# Reading a minibinder interface on rubrerythrin

A leucine sits midway along one of the target's helices, between a glycine and an arginine, offering a greasy foothold with charge close by. The target is rubrerythrin from Bacillota, possibly a single domain of it, and the binder is a helical miniprotein of 70 residues.

Target sequence: MNDCASYYTGLPARLLEYIADETSDSLYYQELARAARDPRTRELLLEFARDEAGHATNFRQSYRQITGMEAPLQKLQPPQVPDYCEAIKERIIAESGDLVKYGEESVCAPERELKDLFYLTSLVEGKHGLRLTTMLCGVR

Starting binder: MSKKKSKFKILSNTLYMISQFLKYSKDEDEAKELAKEVIKTLKQFYSDEELKEYVKKVGDDDKLVKLIKK

That leucine is the target's L130, and the binder's first two helices lie across it and its neighbors. All structures and outcomes here are computed, with each verdict coming from a predicted complex and none from an experiment. Replacements always refer to the binder, and each trial is compared with the best design so far.

## Trial 1

Problem: What does I18M/L34E/E37H do across the first two helices?

Solution: The modelled interface deteriorates. The binder's I18 packs against the target's L130, whereas methionine only grazes it. Glutamate at 34 forms a salt bridge with the target's R131 but gives up leucine's packing on L130 and R131. Histidine at 37 keeps the contact with the target's T134. Poorer cover for L130 is a plausible cause, though no replacement is tested alone.

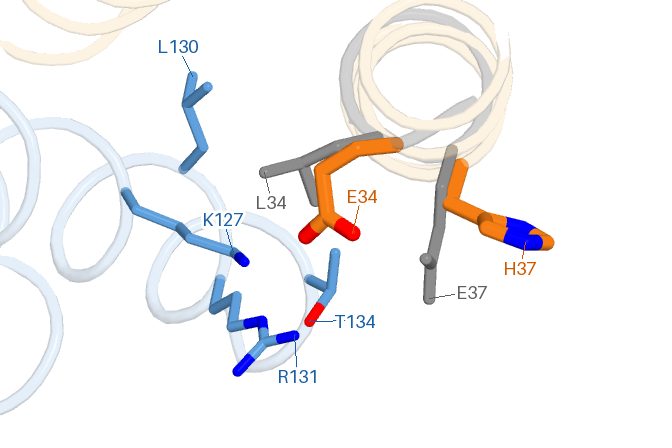
L34E and E37H near the target's L130, R131 and T134, with old side chains gray, new ones orange and target residues blue. In every panel, a dashed line is a polar contact in that particular model; the text counts only contacts that most of the models share.

## Trial 2

Problem: Does K26I, in the loop after the first helix, matter?

Solution: The prediction is essentially unchanged. Lysine and isoleucine both merely brush the target's Y119, so the new hydrophobic group probably has little to bury itself against. K26 stays.

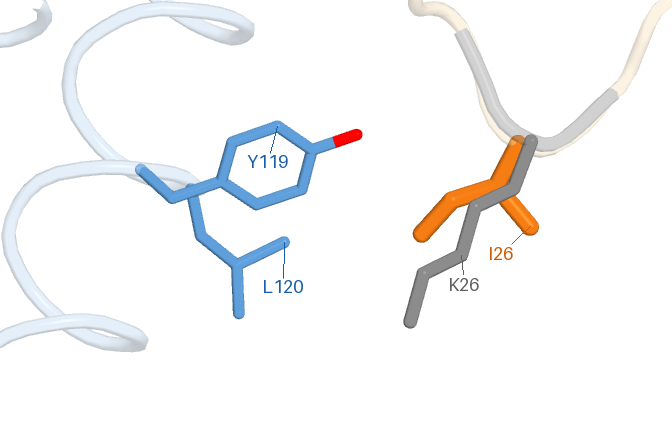
K26I beside the target's Y119 and L120.

## Trial 3

Problem: What comes of a larger ring at the end of the first helix, Y24W?

Solution: The model sees no real difference. Either residue makes a backbone hydrogen bond to the target's Y119, and the larger ring adds no contact. Y24 stays.

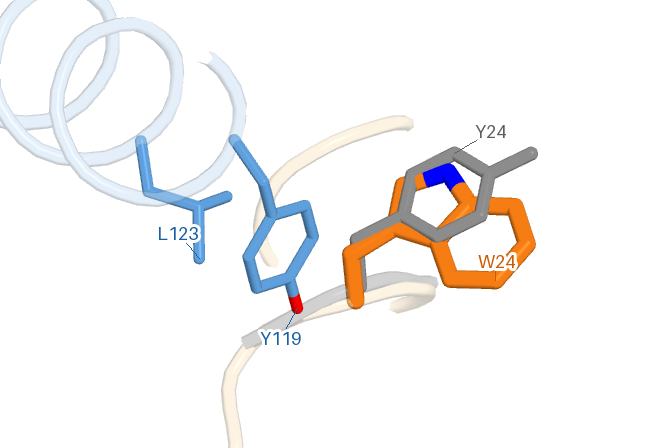
Y24W with the target's Y119 and L123.

## Trial 4

Problem: How does the second helix take T41L?

Solution: It brings a large predicted loss. Leucine keeps threonine's contact with the target's T134 and reaches V139, while the binder's F45 picks up G138. Elsewhere, however, the binder's I10 leaves the target's L136, and both the hydrogen bond from T14 and the packing from L42 to the target's T133 disappear. Leucine's shape may unsettle the way both helices sit.

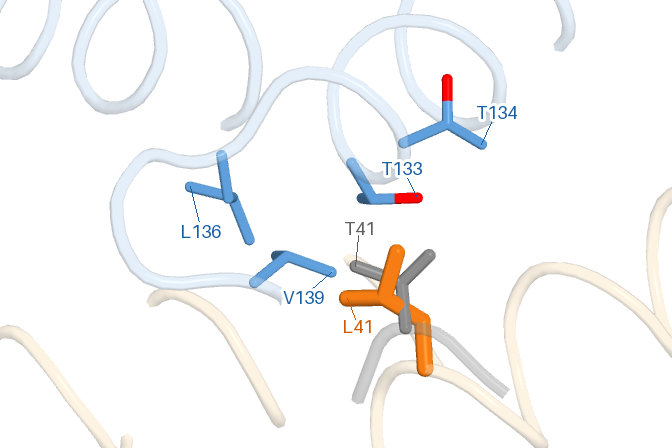
T41L among the target's T133, T134, L136 and V139.

## Trial 5

Problem: What happens when F21I swaps a ring for a branched chain in the first helix?

Solution: The modelled interface improves. Phenylalanine rests on the target's K127 and L130. Isoleucine keeps both and also reaches L123 and G126. Glycine leaves a shallow hollow on a helix, and a compact side chain may settle there more easily than a rigid ring. F21I is carried forward.

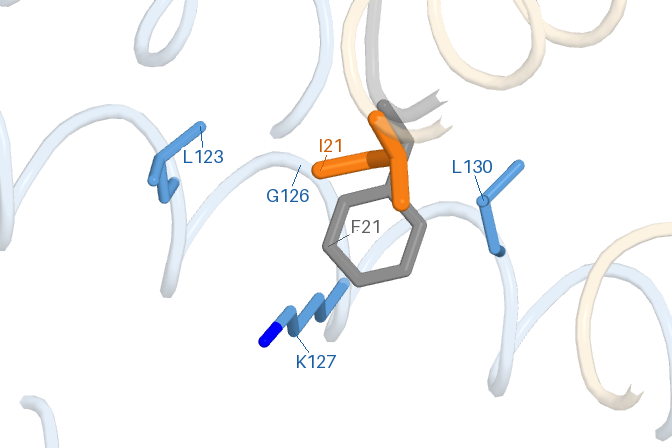
F21I against the target's L123, G126, K127 and L130.

## Trial 6

Problem: How does I21W/E30I/V38I fare?

Solution: This design is far less likely to bind, by the model, and it cannot be placed reliably on the target. Beforehand, the binder's I21 sits by the target's G126, E30 pairs with K127, and V38 packs on L130 and T133. Crowding at 21 or 38, or the missing charge at 30, could be responsible, but there are no dependable new contacts to tell us.

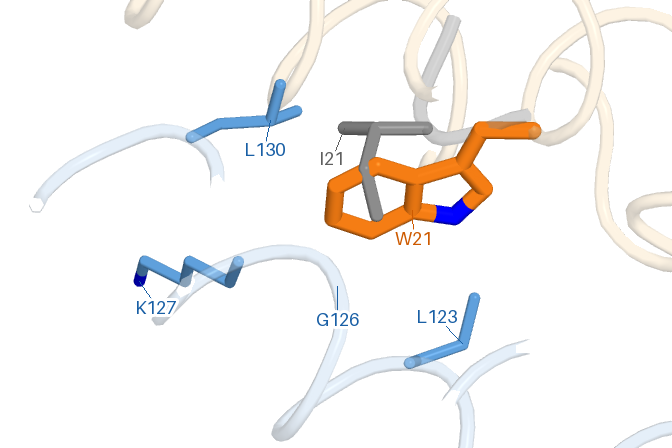
I21W with the target's L123, G126, K127 and L130.

## Trial 7

Problem: What about a smaller, more polar ring, Y24H?

Solution: The computed result is neutral. The backbone hydrogen bond to the target's Y119 persists, as it does with tryptophan, suggesting that it depends little on the side chain. Tyrosine remains.

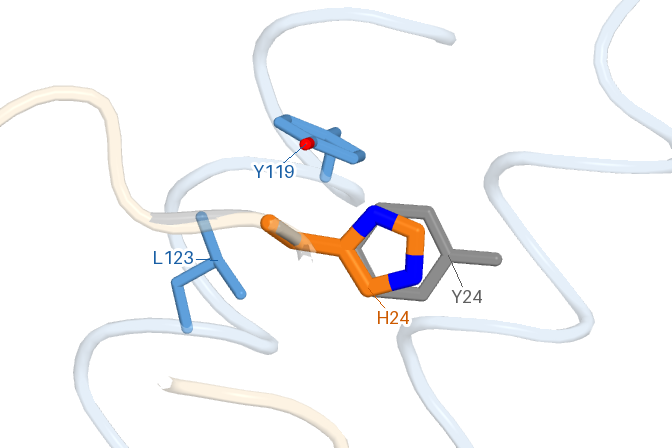
Y24H next to the target's Y119 and L123.

## Trial 8

Problem: What does S25N do in the loop?

Solution: The modelled interface holds level. In this comparison serine skims the target's L123 and K127, while asparagine hydrogen-bonds to K127. A bond at the rim competes with water, which may be why it earns nothing. S25 stays.

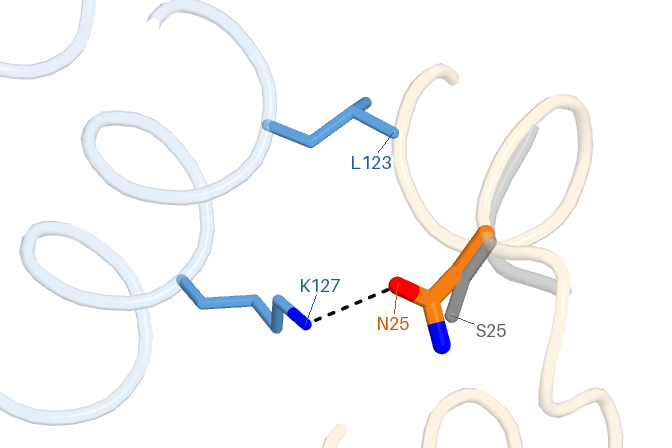
S25N near the target's L123 and K127.

## Trial 9

Problem: Can glutamine stand in for methionine in the first helix, M17Q?

Solution: The replacement is computed to be strongly unfavorable. Methionine lies between two target helices, touching S96 and L99 on one and G126, G129 and L130 on the other. Glutamine keeps these except G126. That modest change hardly explains so large a loss, and the likelier cost is burying a polar amide in a mostly nonpolar groove.

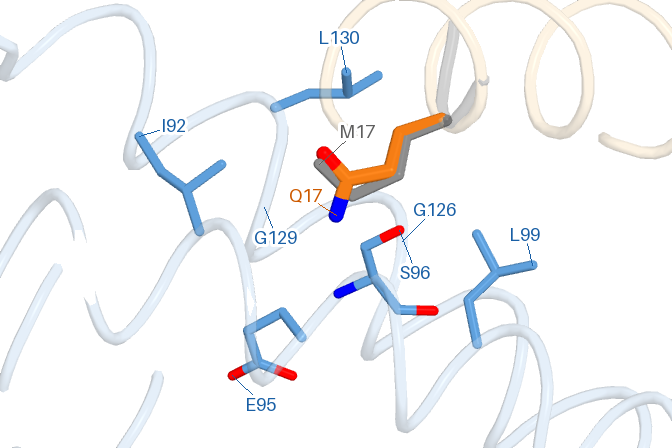
M17Q amid the target's S96, L99, G126, G129 and L130.

## Trial 10

Problem: What is the combined effect of I21V/Y24Q/F45Y?

Solution: There is no appreciable predicted change. Valine touches the same target residues as isoleucine. Glutamine keeps the backbone bond to the target's Y119 and adds packing there. Tyrosine at 45, in the second helix, retains phenylalanine's hold on the target's L136 and V139 and hydrogen-bonds to the L136 backbone. Small effects may cancel, and none of these is kept.

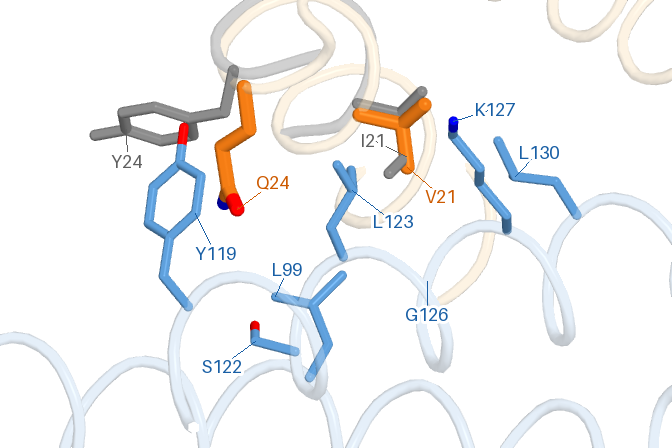
I21V and Y24Q near the target's Y119, L123, G126, K127 and L130.

## Trial 11

Problem: And what of F45Y in different company, N13D/I18A/F45Y?

Solution: The set is expected to help. In the first helix, aspartate at 13 still packs on the target's S96 but loses asparagine's hydrogen bond, and alanine at 18 still touches L130. Tyrosine again bonds to the target's L136 backbone. That bond is a tempting explanation, but it also appears in the neutral trial 10, so the credit belongs to the combination. All three are carried forward.

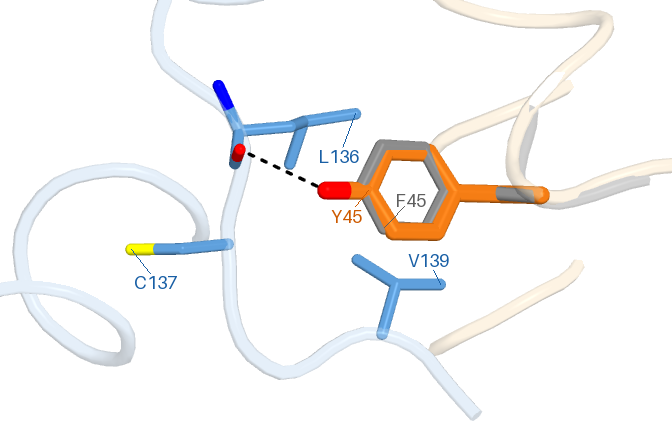
F45Y beside the target's L136, C137 and V139.

## Trial 12

Problem: Where does K7R/S25D/Y54F leave the design?

Solution: It stays about level in the model. Early in the first helix, arginine keeps lysine's contact with the target's R140 but loses V139. The binder's S25, which hydrogen-bonds to the target's K127 in the best design so far, gives way to a salt-bridging aspartate, perhaps an even trade. Position 54, in the third helix, makes no lasting target contact. Nothing is adopted.

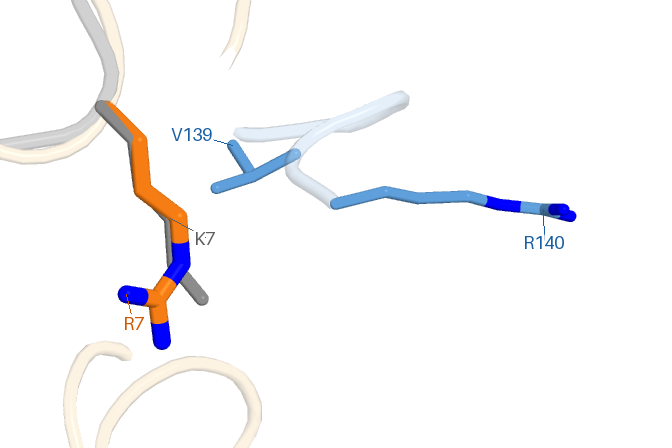
K7R by the target's V139 and R140.

## Trial 13

Problem: What follows from K7R/K36R/V65D?

Solution: The predicted effect is negligible. Arginine at 7 now packs on the target's V139 and hydrogen-bonds to the R140 backbone. Positions 36 and 65, in the second and fourth helices, stay clear of the target before and after. The best design so far stands.

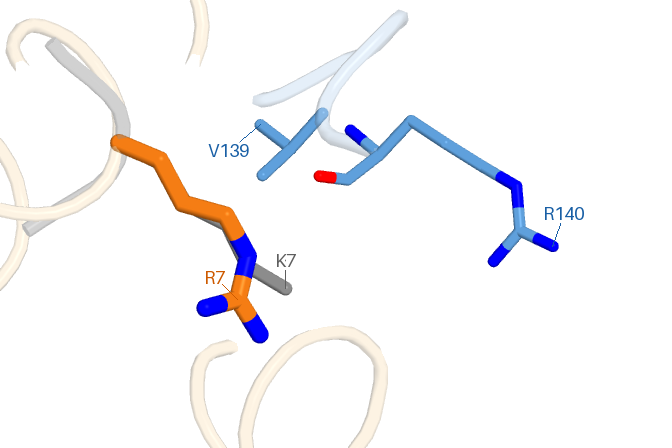
K7R with the target's V139 and R140.

## Trial 14

Problem: What if two threonines turn nonpolar, in K7R/T14V/T41I?

Solution: The design is about as likely to bind, by the model, and is not kept. Arginine at 7 touches the target's V139 and R140, bringing like charges close. Valine at 14 packs on the target's T133 without threonine's hydrogen bond. Isoleucine at 41 shifts from T134 to T133, which the binder's L42 leaves, while its Y45 gains G138 and its Y46 gains V139.

Compare trial 4, where the same hydrogen bond vanishes: its loss alone seems not to be the trouble. Isoleucine branches next to the backbone, as threonine does, and may fit better than leucine, though the surrounding sequence differs too.

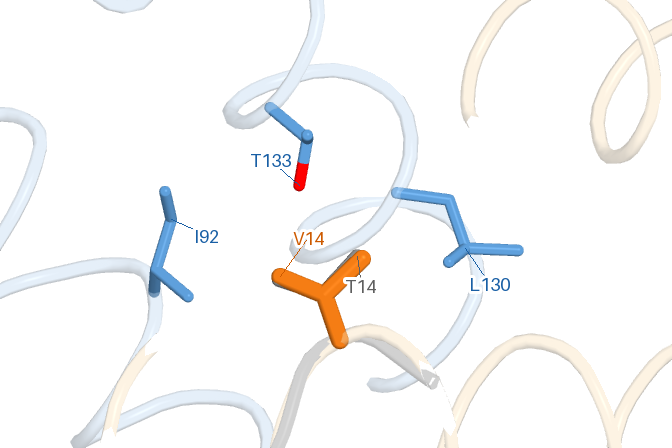
T14V near the target's I92, L130 and T133.

## Trial 15

Problem: How does the added positive charge of K7R/Y24K/Y45K play out?

Solution: Neither a gain nor a loss is predicted. Arginine at 7 drifts off the target, and lysine at 24 trades the backbone bond for packing on the target's Y119 and L123. Lysine at 45 still lies on L136 and V139 and bonds to the C137 backbone instead, so its long chain and polar tip may mimic tyrosine. The binder's T41 loses the target's T134. The set is left behind.

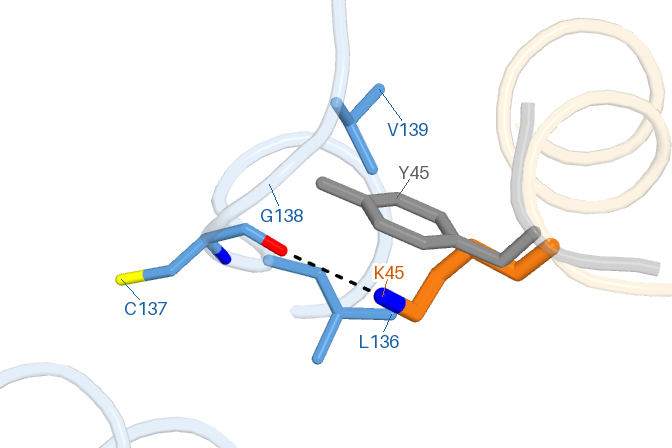
Y45K along the target's L136, C137, G138 and V139.

## Trial 16

Problem: What does K7M/D13E/L34Y do?

Solution: It is expected to hurt badly. Methionine at 7 leaves the target's V139 and R140 and only skirts K89 and L136. Glutamate at 13 adds a hydrogen bond to S96. Tyrosine at 34 keeps L130 and R131 and extends to K127, which loses its bond to the binder's S25. Since position 7 lets go harmlessly in trial 15, crowding at 34 is a reasonable suspect, but the contacts do not settle it.

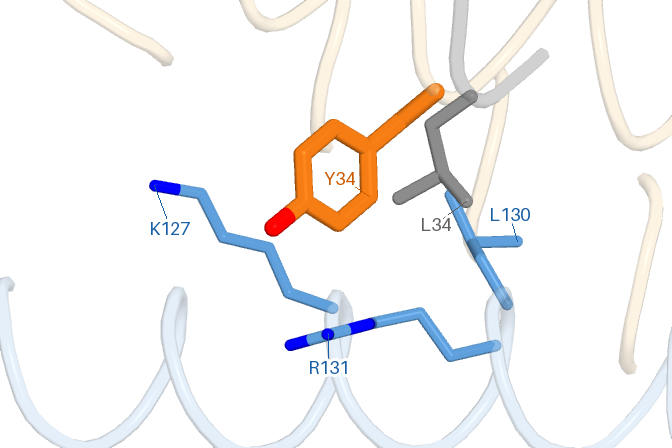
L34Y against the target's K127, L130 and R131.

## The resulting design

The best design overall comes from trial 11 and carries N13D/I18A/F21I/F45Y. It is more likely to bind than the start, by the model, and its interface is predicted with confidence.

Final binder: MSKKKSKFKILSDTLYMASQILKYSKDEDEAKELAKEVIKTLKQYYSDEELKEYVKKVGDDDKLVKLIKK

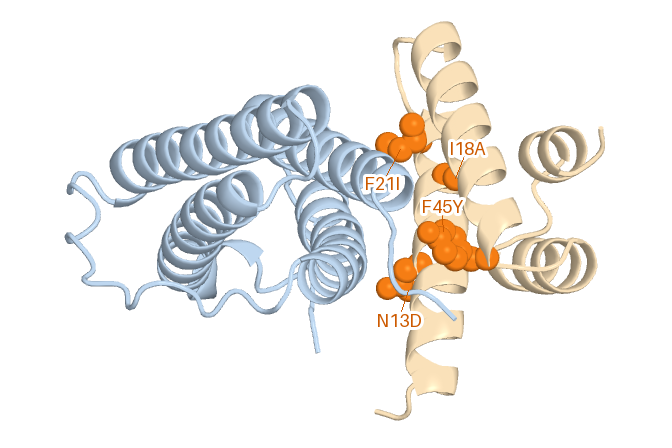
The final complex, with the target pale blue, the binder pale orange and the side chains that differ from the start as orange spheres.

## What this target wants

The predictions favor a snug, nonpolar center around the target's G126, G129 and L130. The clearest evidence supports methionine at binder position 17 and a compact branched residue at 21, preferably isoleucine. The binder's A18, L34 and V38 complete the cover over L130, although none is tested alone.

Toward the target's T133 and T134, the model favors threonine at binder position 41 and tolerates isoleucine in combination. Position 45 appears to suit a side chain that lies on the target's L136 and V139 and offers a polar tip to the backbone. The binder's E30 pairs with the target's K127 and R131, while binder positions 24 to 26 accept varied chemistry with no predicted reward.

The predictions argue against a polar amide at 17 and leucine at 41 and, less certainly, against extra bulk at 21, 34 or 38 or a charge at 34. An added hydrogen bond or salt bridge at the rim is not in itself expected to help.